Substitutions at the interface of a minibinder with a DUF4440 protein

The starting design is a helical minibinder of 64 residues, modelled against a DUF4440 domain-containing protein from Dyadobacter. Every structure and outcome described here comes from computational prediction, and none from a binding experiment.

Target sequence: MKRISHFLTLALLTSTIAANAYTPPSEETDARQDARQVVDKLFDGMRNGDSTAVRSVFTKQCTLTSISKNVADSTVTQKSTVDGFVKAVGTPHKDKWDERIYDVKVSIDGPMAVVWAPYKFYLGEKFSHCGVNVFNLIKTGAGWKINDITDTRRKEACP

Starting design: MQKFSDELLDQAVDFYNKQKNLYYAFGLDFDEALDELISAFKYIFGYEDANSDDLFEQVKERLQ

In silico complex, binder last:
Amino acid sequence: MKRISHFLTLALLTSTIAANAYTPPSEETDARQDARQVVDKLFDGMRNGDSTAVRSVFTKQCTLTSISKNVADSTVTQKSTVDGFVKAVGTPHKDKWDERIYDVKVSIDGPMAVVWAPYKFYLGEKFSHCGVNVFNLIKTGAGWKINDITDTRRKEACP
Amino acid sequence: MQKFSDELLDQAVDFYNKQKNLYYAFGLDFDEALDELISAFKYIFGYEDANSDDLFEQVKERLQ
Repeated sequence: MKRISHFLTLALLTSTIAANAYTPPSEETDARQDARQVVDKLFDGMRNGDSTAVRSVFTKQCTLTSISKNVADSTVTQKSTVDGFVKAVGTPHKDKWDERIYDVKVSIDGPMAVVWAPYKFYLGEKFSHCGVNVFNLIKTGAGWKINDITDTRRKEACP
Repeated sequence: MQKFSDELLDQAVDFYNKQKNLYYAFGLDFDEALDELISAFKYIFGYEDANSDDLFEQVKERLQ
């Protein structure tokens, strides 16, 4: 006649963490990693000539704008389409289209991510141009997608 | 130097004019874009035996 009251207590500890509406830093870190992985998938698709992978990272409404200087030092903008971009990736290439990014910064605000990515573009091992990419991403039912790319393009003052 | 017929060079120039904006959309300059385009032209039209440098120079001459 000795009851060992071991019916205490371990189950009580597990419920408190799940019940709190605390958003851990790991969820924000996961969103930053997920947004960055979409950008990395774009550049891997470009390296591989994989037009299917490249198309998959864009929203249907995605806009593409490039900013450069002309010979008169005036700002010039060019717009392109996702369809044109994807078609160019899928065309046979002489050299690997290798965009390398540096000092990448990711900002998250709920369903929006902004990625600031200084870059150098290589044709195989040959330097072509550099600048900064700015990606605007949105969270969709299929995950993060790129909704806008705005970039600068130059031959000098590279990262 | 390999010399190409006017017919082949006209075909290459036509291909360049139809495709060039795809390459410029990636920030390639004229020489970079033409060099990539010549490689694609040779592959797509079955001119793998054509000397790439000679074709590049003869097409560039027509384009100014």

The binder meets the target with the end of helix 1, the following loop and one face of helix 2. On helix 1, binder L22 and Y23 lie against the target, and binder F26 sits among target M46, F85, A88, V89 and W97. The nearby backbone hydrogen-bonds to target H129 and R153. In the loop, binder L28 rests on target F121 and L123. Binder D29 and E32 pair with target K155, while the remainder of helix 2 runs along the target loop containing P92, K94 and D95. Each mutant is made from the best design so far and compared with it.

1. Y23I, F26I and D29W together give a large predicted loss. In the starting design, the rings of binder Y23 and F26 both touch target W97, and binder D29 forms a salt bridge with target K155. The mutant cannot be placed reliably on the target, so its contacts are unknown and no single substitution can be blamed.

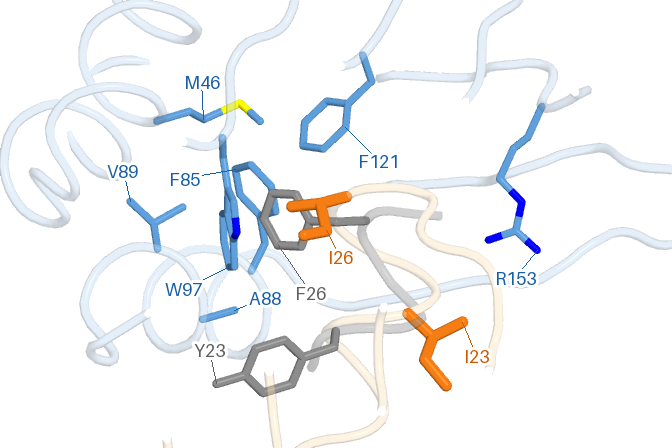
F26I and Y23I near target M46, F85 and W97, with old side chains in gray, new ones in orange and target residues in blue. Dashes in these pictures mark polar contacts in a single prediction; the description keeps to bonds found in a majority of the models.

2. With F26A, predicted affinity falls. Alanine at the end of helix 1 still touches target F85 and W97, but gives up M46, A88, V89 and the backbone hydrogen bond to H129. Binder E36 also loses target L123. A methyl group probably leaves much of this hydrophobic pocket empty.

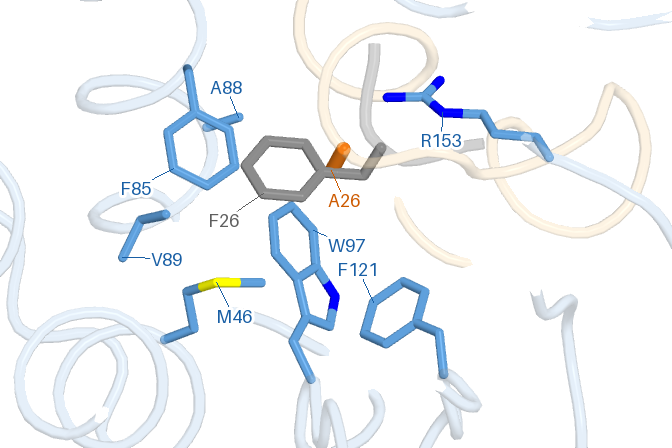
F26A among target M46, F85, A88, V89 and W97.

3. The S52E mutant is predicted to bind better. The serine, in helix 3, has no lasting contact with the target, whereas glutamate forms a salt bridge with target K94, plausibly through its added length and negative charge. Binder I44 gains target P92, and binder E36 shifts its packing from target K94 to D95. S52E is carried forward.

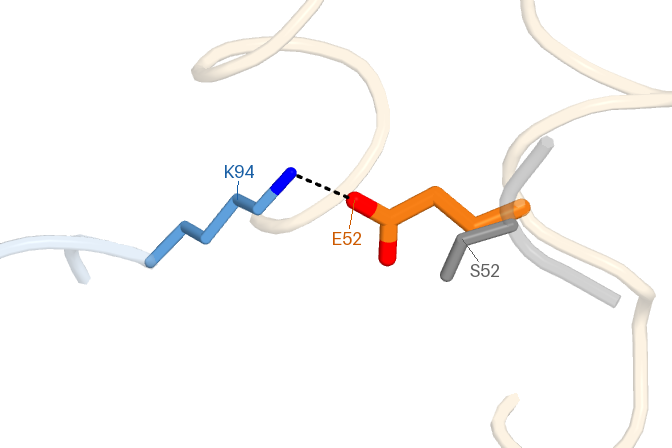
S52E beside target K94.

4. L28E is expected to hurt greatly. The loop leucine covers target F121 and L123, and with glutamate there the binder has no dependable placement. Pressing a carboxylate against these nonpolar side chains would strip it of water with little in return, which may explain the loss.

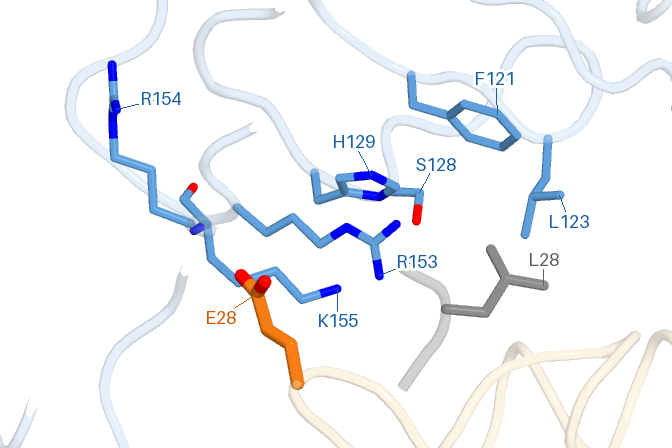
L28E, overlaid on the earlier design's pose, near target F121, L123 and K155.

5. Predicted affinity falls sharply with E36F. The glutamate in helix 2 hydrogen-bonds to target W97 and to the backbone of target K94 and D95, despite the like charge on D95. Phenylalanine lies against target T91, H93 and W97 but cannot make those bonds, and binder D35 loses its packing against target K94. The site appears to need a hydrogen-bond acceptor more than extra nonpolar surface.

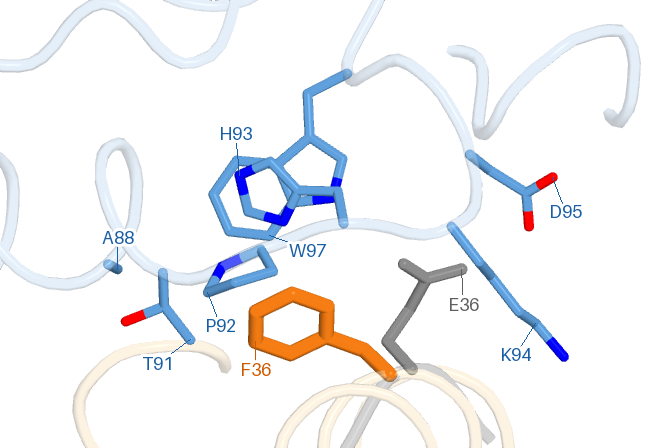
E36F with target T91, H93, K94, D95 and W97.

6. Y23W is predicted to bind worse. Tryptophan keeps the tyrosine's contact with target W97 and adds A88 and T91. However, binder E36 loses its hydrogen bonds to target W97 and the K94 backbone, and binder D35 no longer rests against that lysine. The larger ring on helix 1 may gain its contacts at the expense of helix 2.

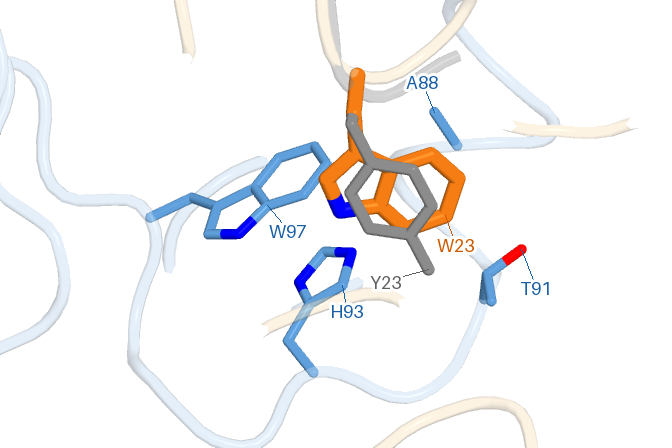
Y23W next to target A88, T91, H93 and W97.

7. G27H brings a large predicted loss. The loop glycine makes a backbone hydrogen bond to target H129. Histidine instead bonds to target S66 and D151 and, through its backbone, to R153, while binder Y24 and A25 lose their own backbone bonds to that arginine. A side chain here probably displaces the end of helix 1.

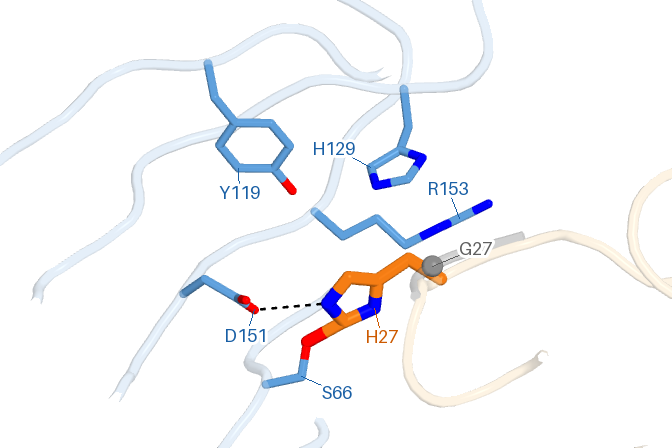
G27H among target S66, H129, D151 and R153.

8. The combination of L28M, D29L and E32D is predicted to bind much worse. It alters the leucine lying on target F121 and L123, removes a charge paired with target K155, and shortens the glutamate that reaches both K155 and target S128. No trustworthy arrangement of the complex emerges, and the effects of the three substitutions cannot be separated.

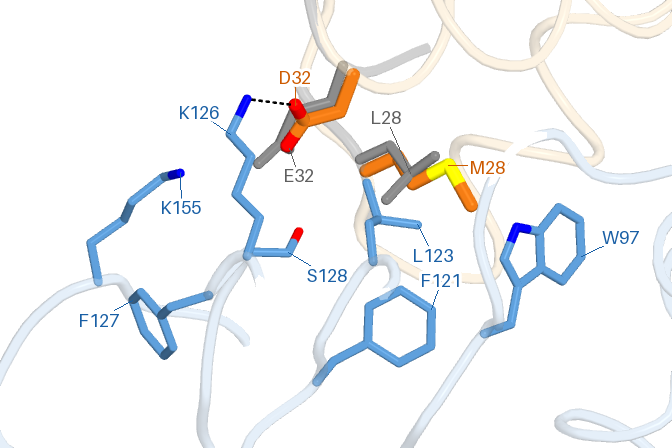
E32D and L28M near target F121, L123, S128 and K155.

9. With L22V, E36H and I44F, predicted affinity falls steeply. Valine keeps target G84 and A88 but loses K87, and the new phenylalanine meets target T91 in place of P92. Histidine retains a hydrogen bond to target W97 but none to the K94 and D95 backbone, and binder S39 loses target K94. The missing backbone bonds recall E36F, although any of the substitutions could contribute.

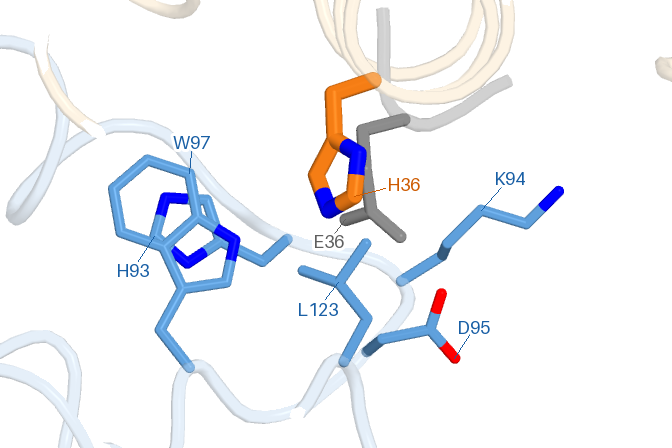
E36H with target K94, D95, W97 and L123.

10. S39Y gives a predicted gain. Serine in helix 2 touches only target K94, whereas tyrosine extends along P92, H93 and K94, its flat ring probably covering this loop more fully. Binder E36 and E52 also settle against target K94, although binder L22 loses target A88 and E36 loses its packing against target D95. The best design so far now carries S39Y and S52E.

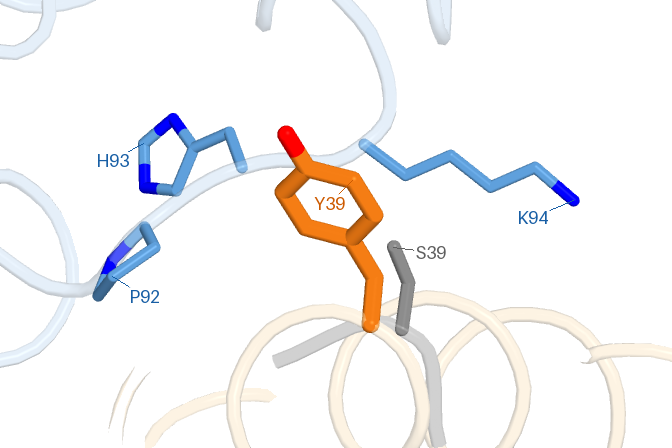
S39Y alongside target P92, H93 and K94.

11. Y23R is expected to hurt. The tyrosine now lies against target T91 and W97, while arginine leaves both and only grazes target R153. Binder E52 also loses its packing against target K94. A flexible, charged side chain seems a poor replacement for the ring beside the target tryptophan.

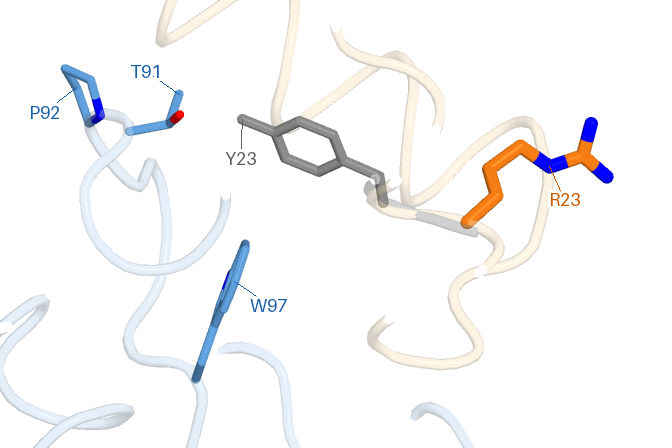
Y23R near target T91, P92 and W97.

12. F26A, made this time alongside S39Y and S52E, is predicted to bind worse. Of the pocket residues, alanine reaches only target W97. Binder L22 regains target A88, but binder E36 loses target L123 and its hydrogen bond to W97. As in mutant 2, an underfilled pocket is the likely cause.

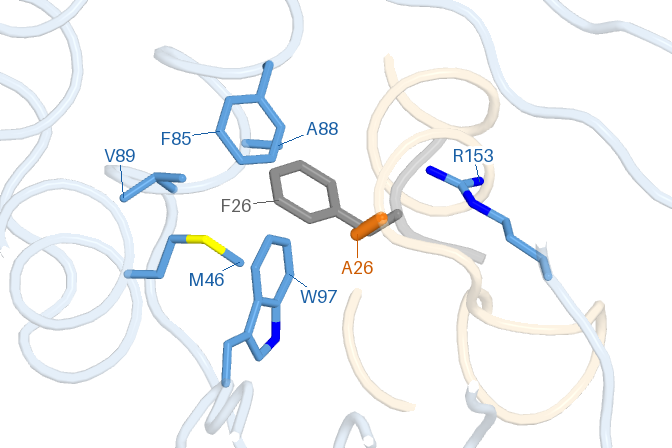
F26A with target M46, F85, A88, V89 and W97.

13. The reversion E52S leaves predicted affinity essentially unchanged. Serine gives up both the salt bridge and the packing with target K94, which is surprising given mutant 3. Binder Y39 now lies along that lysine and may make the bridge dispensable, but the contacts do not establish this. E52 stays in the best design so far.

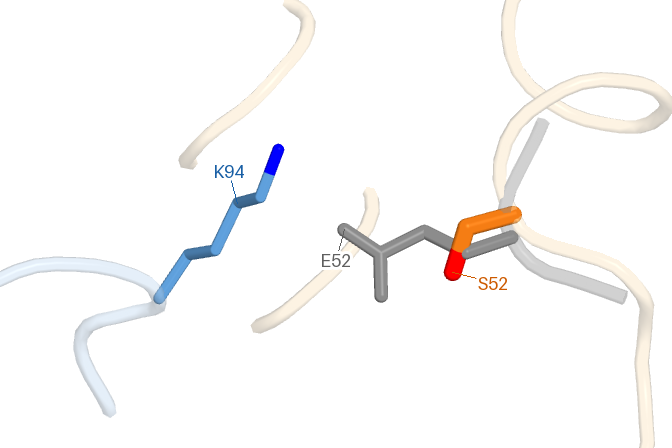
E52S beside target K94.

14. The E52D mutant is predicted to bind about equally well. Aspartate keeps the negative charge but, probably because it is shorter, makes no persistent contact with target K94. This agrees with mutant 13 in suggesting that the salt bridge now adds little. Glutamate is retained.

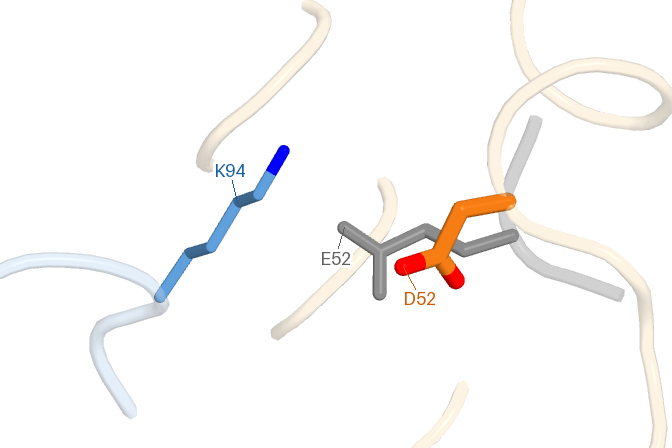
E52D beside target K94.

15. G27D is expected to hurt severely. Aspartate hydrogen-bonds to target S66 and touches H129 and R153, but sits near the like charge of target D151. The glycine's backbone bond to H129 disappears, as do those from binder Y24 and A25 to R153, and binder E36 loses target L123. Since histidine breaks the same backbone bonds, lack of room is the likelier common cause, with repulsion perhaps adding to it.

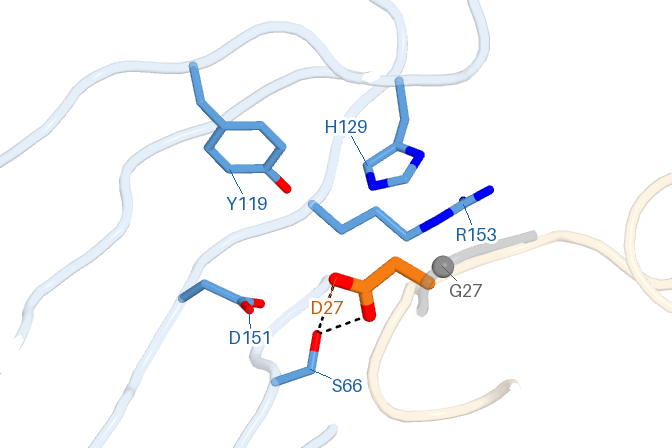
G27D among target S66, H129, D151 and R153.

16. With Q19E, A25G and Y43Q, predicted affinity rises. In helix 1, binder E19 forms a salt bridge with target K87, which the glutamine only brushes, and binder L22 regains target A88. Binder G25 keeps the backbone bond to target R153, and binder Q43 keeps the contact with target P92. The new charge pair is a plausible contributor, but no mutant isolates it. All three substitutions are carried forward.

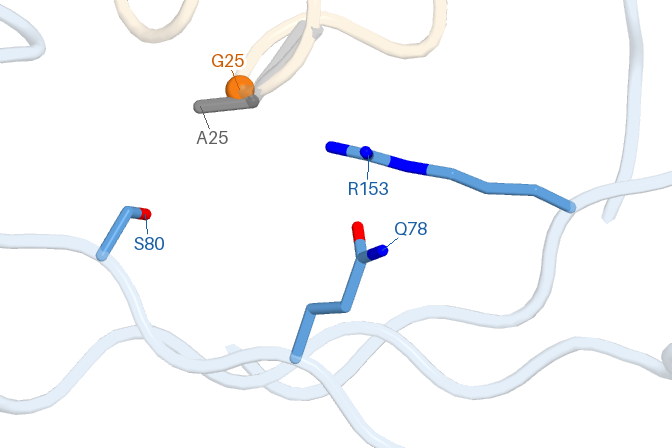
A25G near target Q78, S80 and R153.

17. Y23T gives a predicted loss. Threonine touches target W97 just as tyrosine does, so the contacts alone do not explain the result. Taken with the tryptophan and arginine mutants, it suggests that tyrosine has a size and shape well suited to this site.

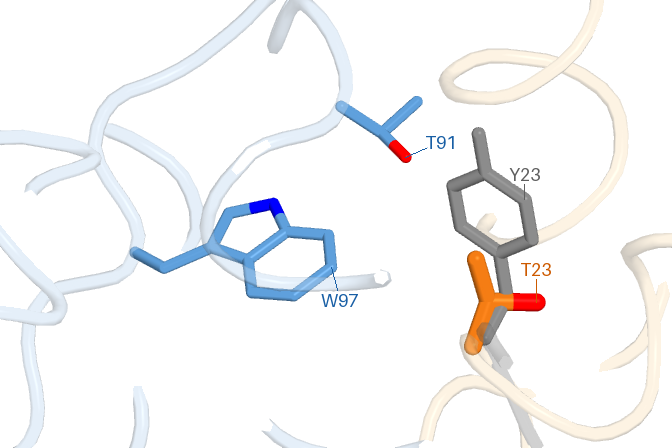
Y23T next to target T91 and W97.

The best design overall is mutant 16, which carries Q19E, A25G, S39Y, Y43Q and S52E. It is predicted to bind much better than the starting design, and its interface is modelled with confidence.

Final design: MQKFSDELLDQAVDFYNKEKNLYYGFGLDFDEALDELIYAFKQIFGYEDANEDDLFEQVKERLQ

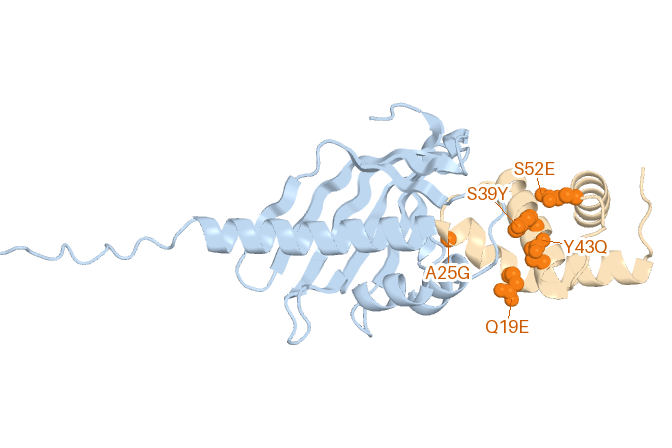
The final complex, with the target in pale blue, the binder in pale orange and side chains that differ from the start as orange spheres.

Against this target, the predictions favor a closely fitted hydrophobic center. Binder F26 fills the pocket formed by target M46, F85, A88, V89 and W97, binder Y23 lies against W97, and binder L28 covers target F121 and L123. They also favor glycine at binder position 27, which appears to let the surrounding backbone bond to target H129 and R153, and glutamate at position 36, which bonds to target W97 and the backbone of K94 and D95.

Around this center, they favor tyrosine over serine at binder position 39, along target P92 to K94. Acidic binder residues face the target's lysines: E19 at K87, D29 and E32 at K155, and D35 and E52 at K94. The support for these pairs is weaker, since positions 19, 29 and 32 change only in combination, D35 is never varied, and E52 is expected to help only before Y39 is present.

The changes predicted to weaken binding are shrinking binder F26, putting an acid at position 28, adding a side chain at position 27, trading the hydrogen bonds of E36 for bulk, and replacing Y23 with a larger, smaller or charged residue. New contacts are no assurance of a predicted gain, particularly when they displace existing backbone hydrogen bonds.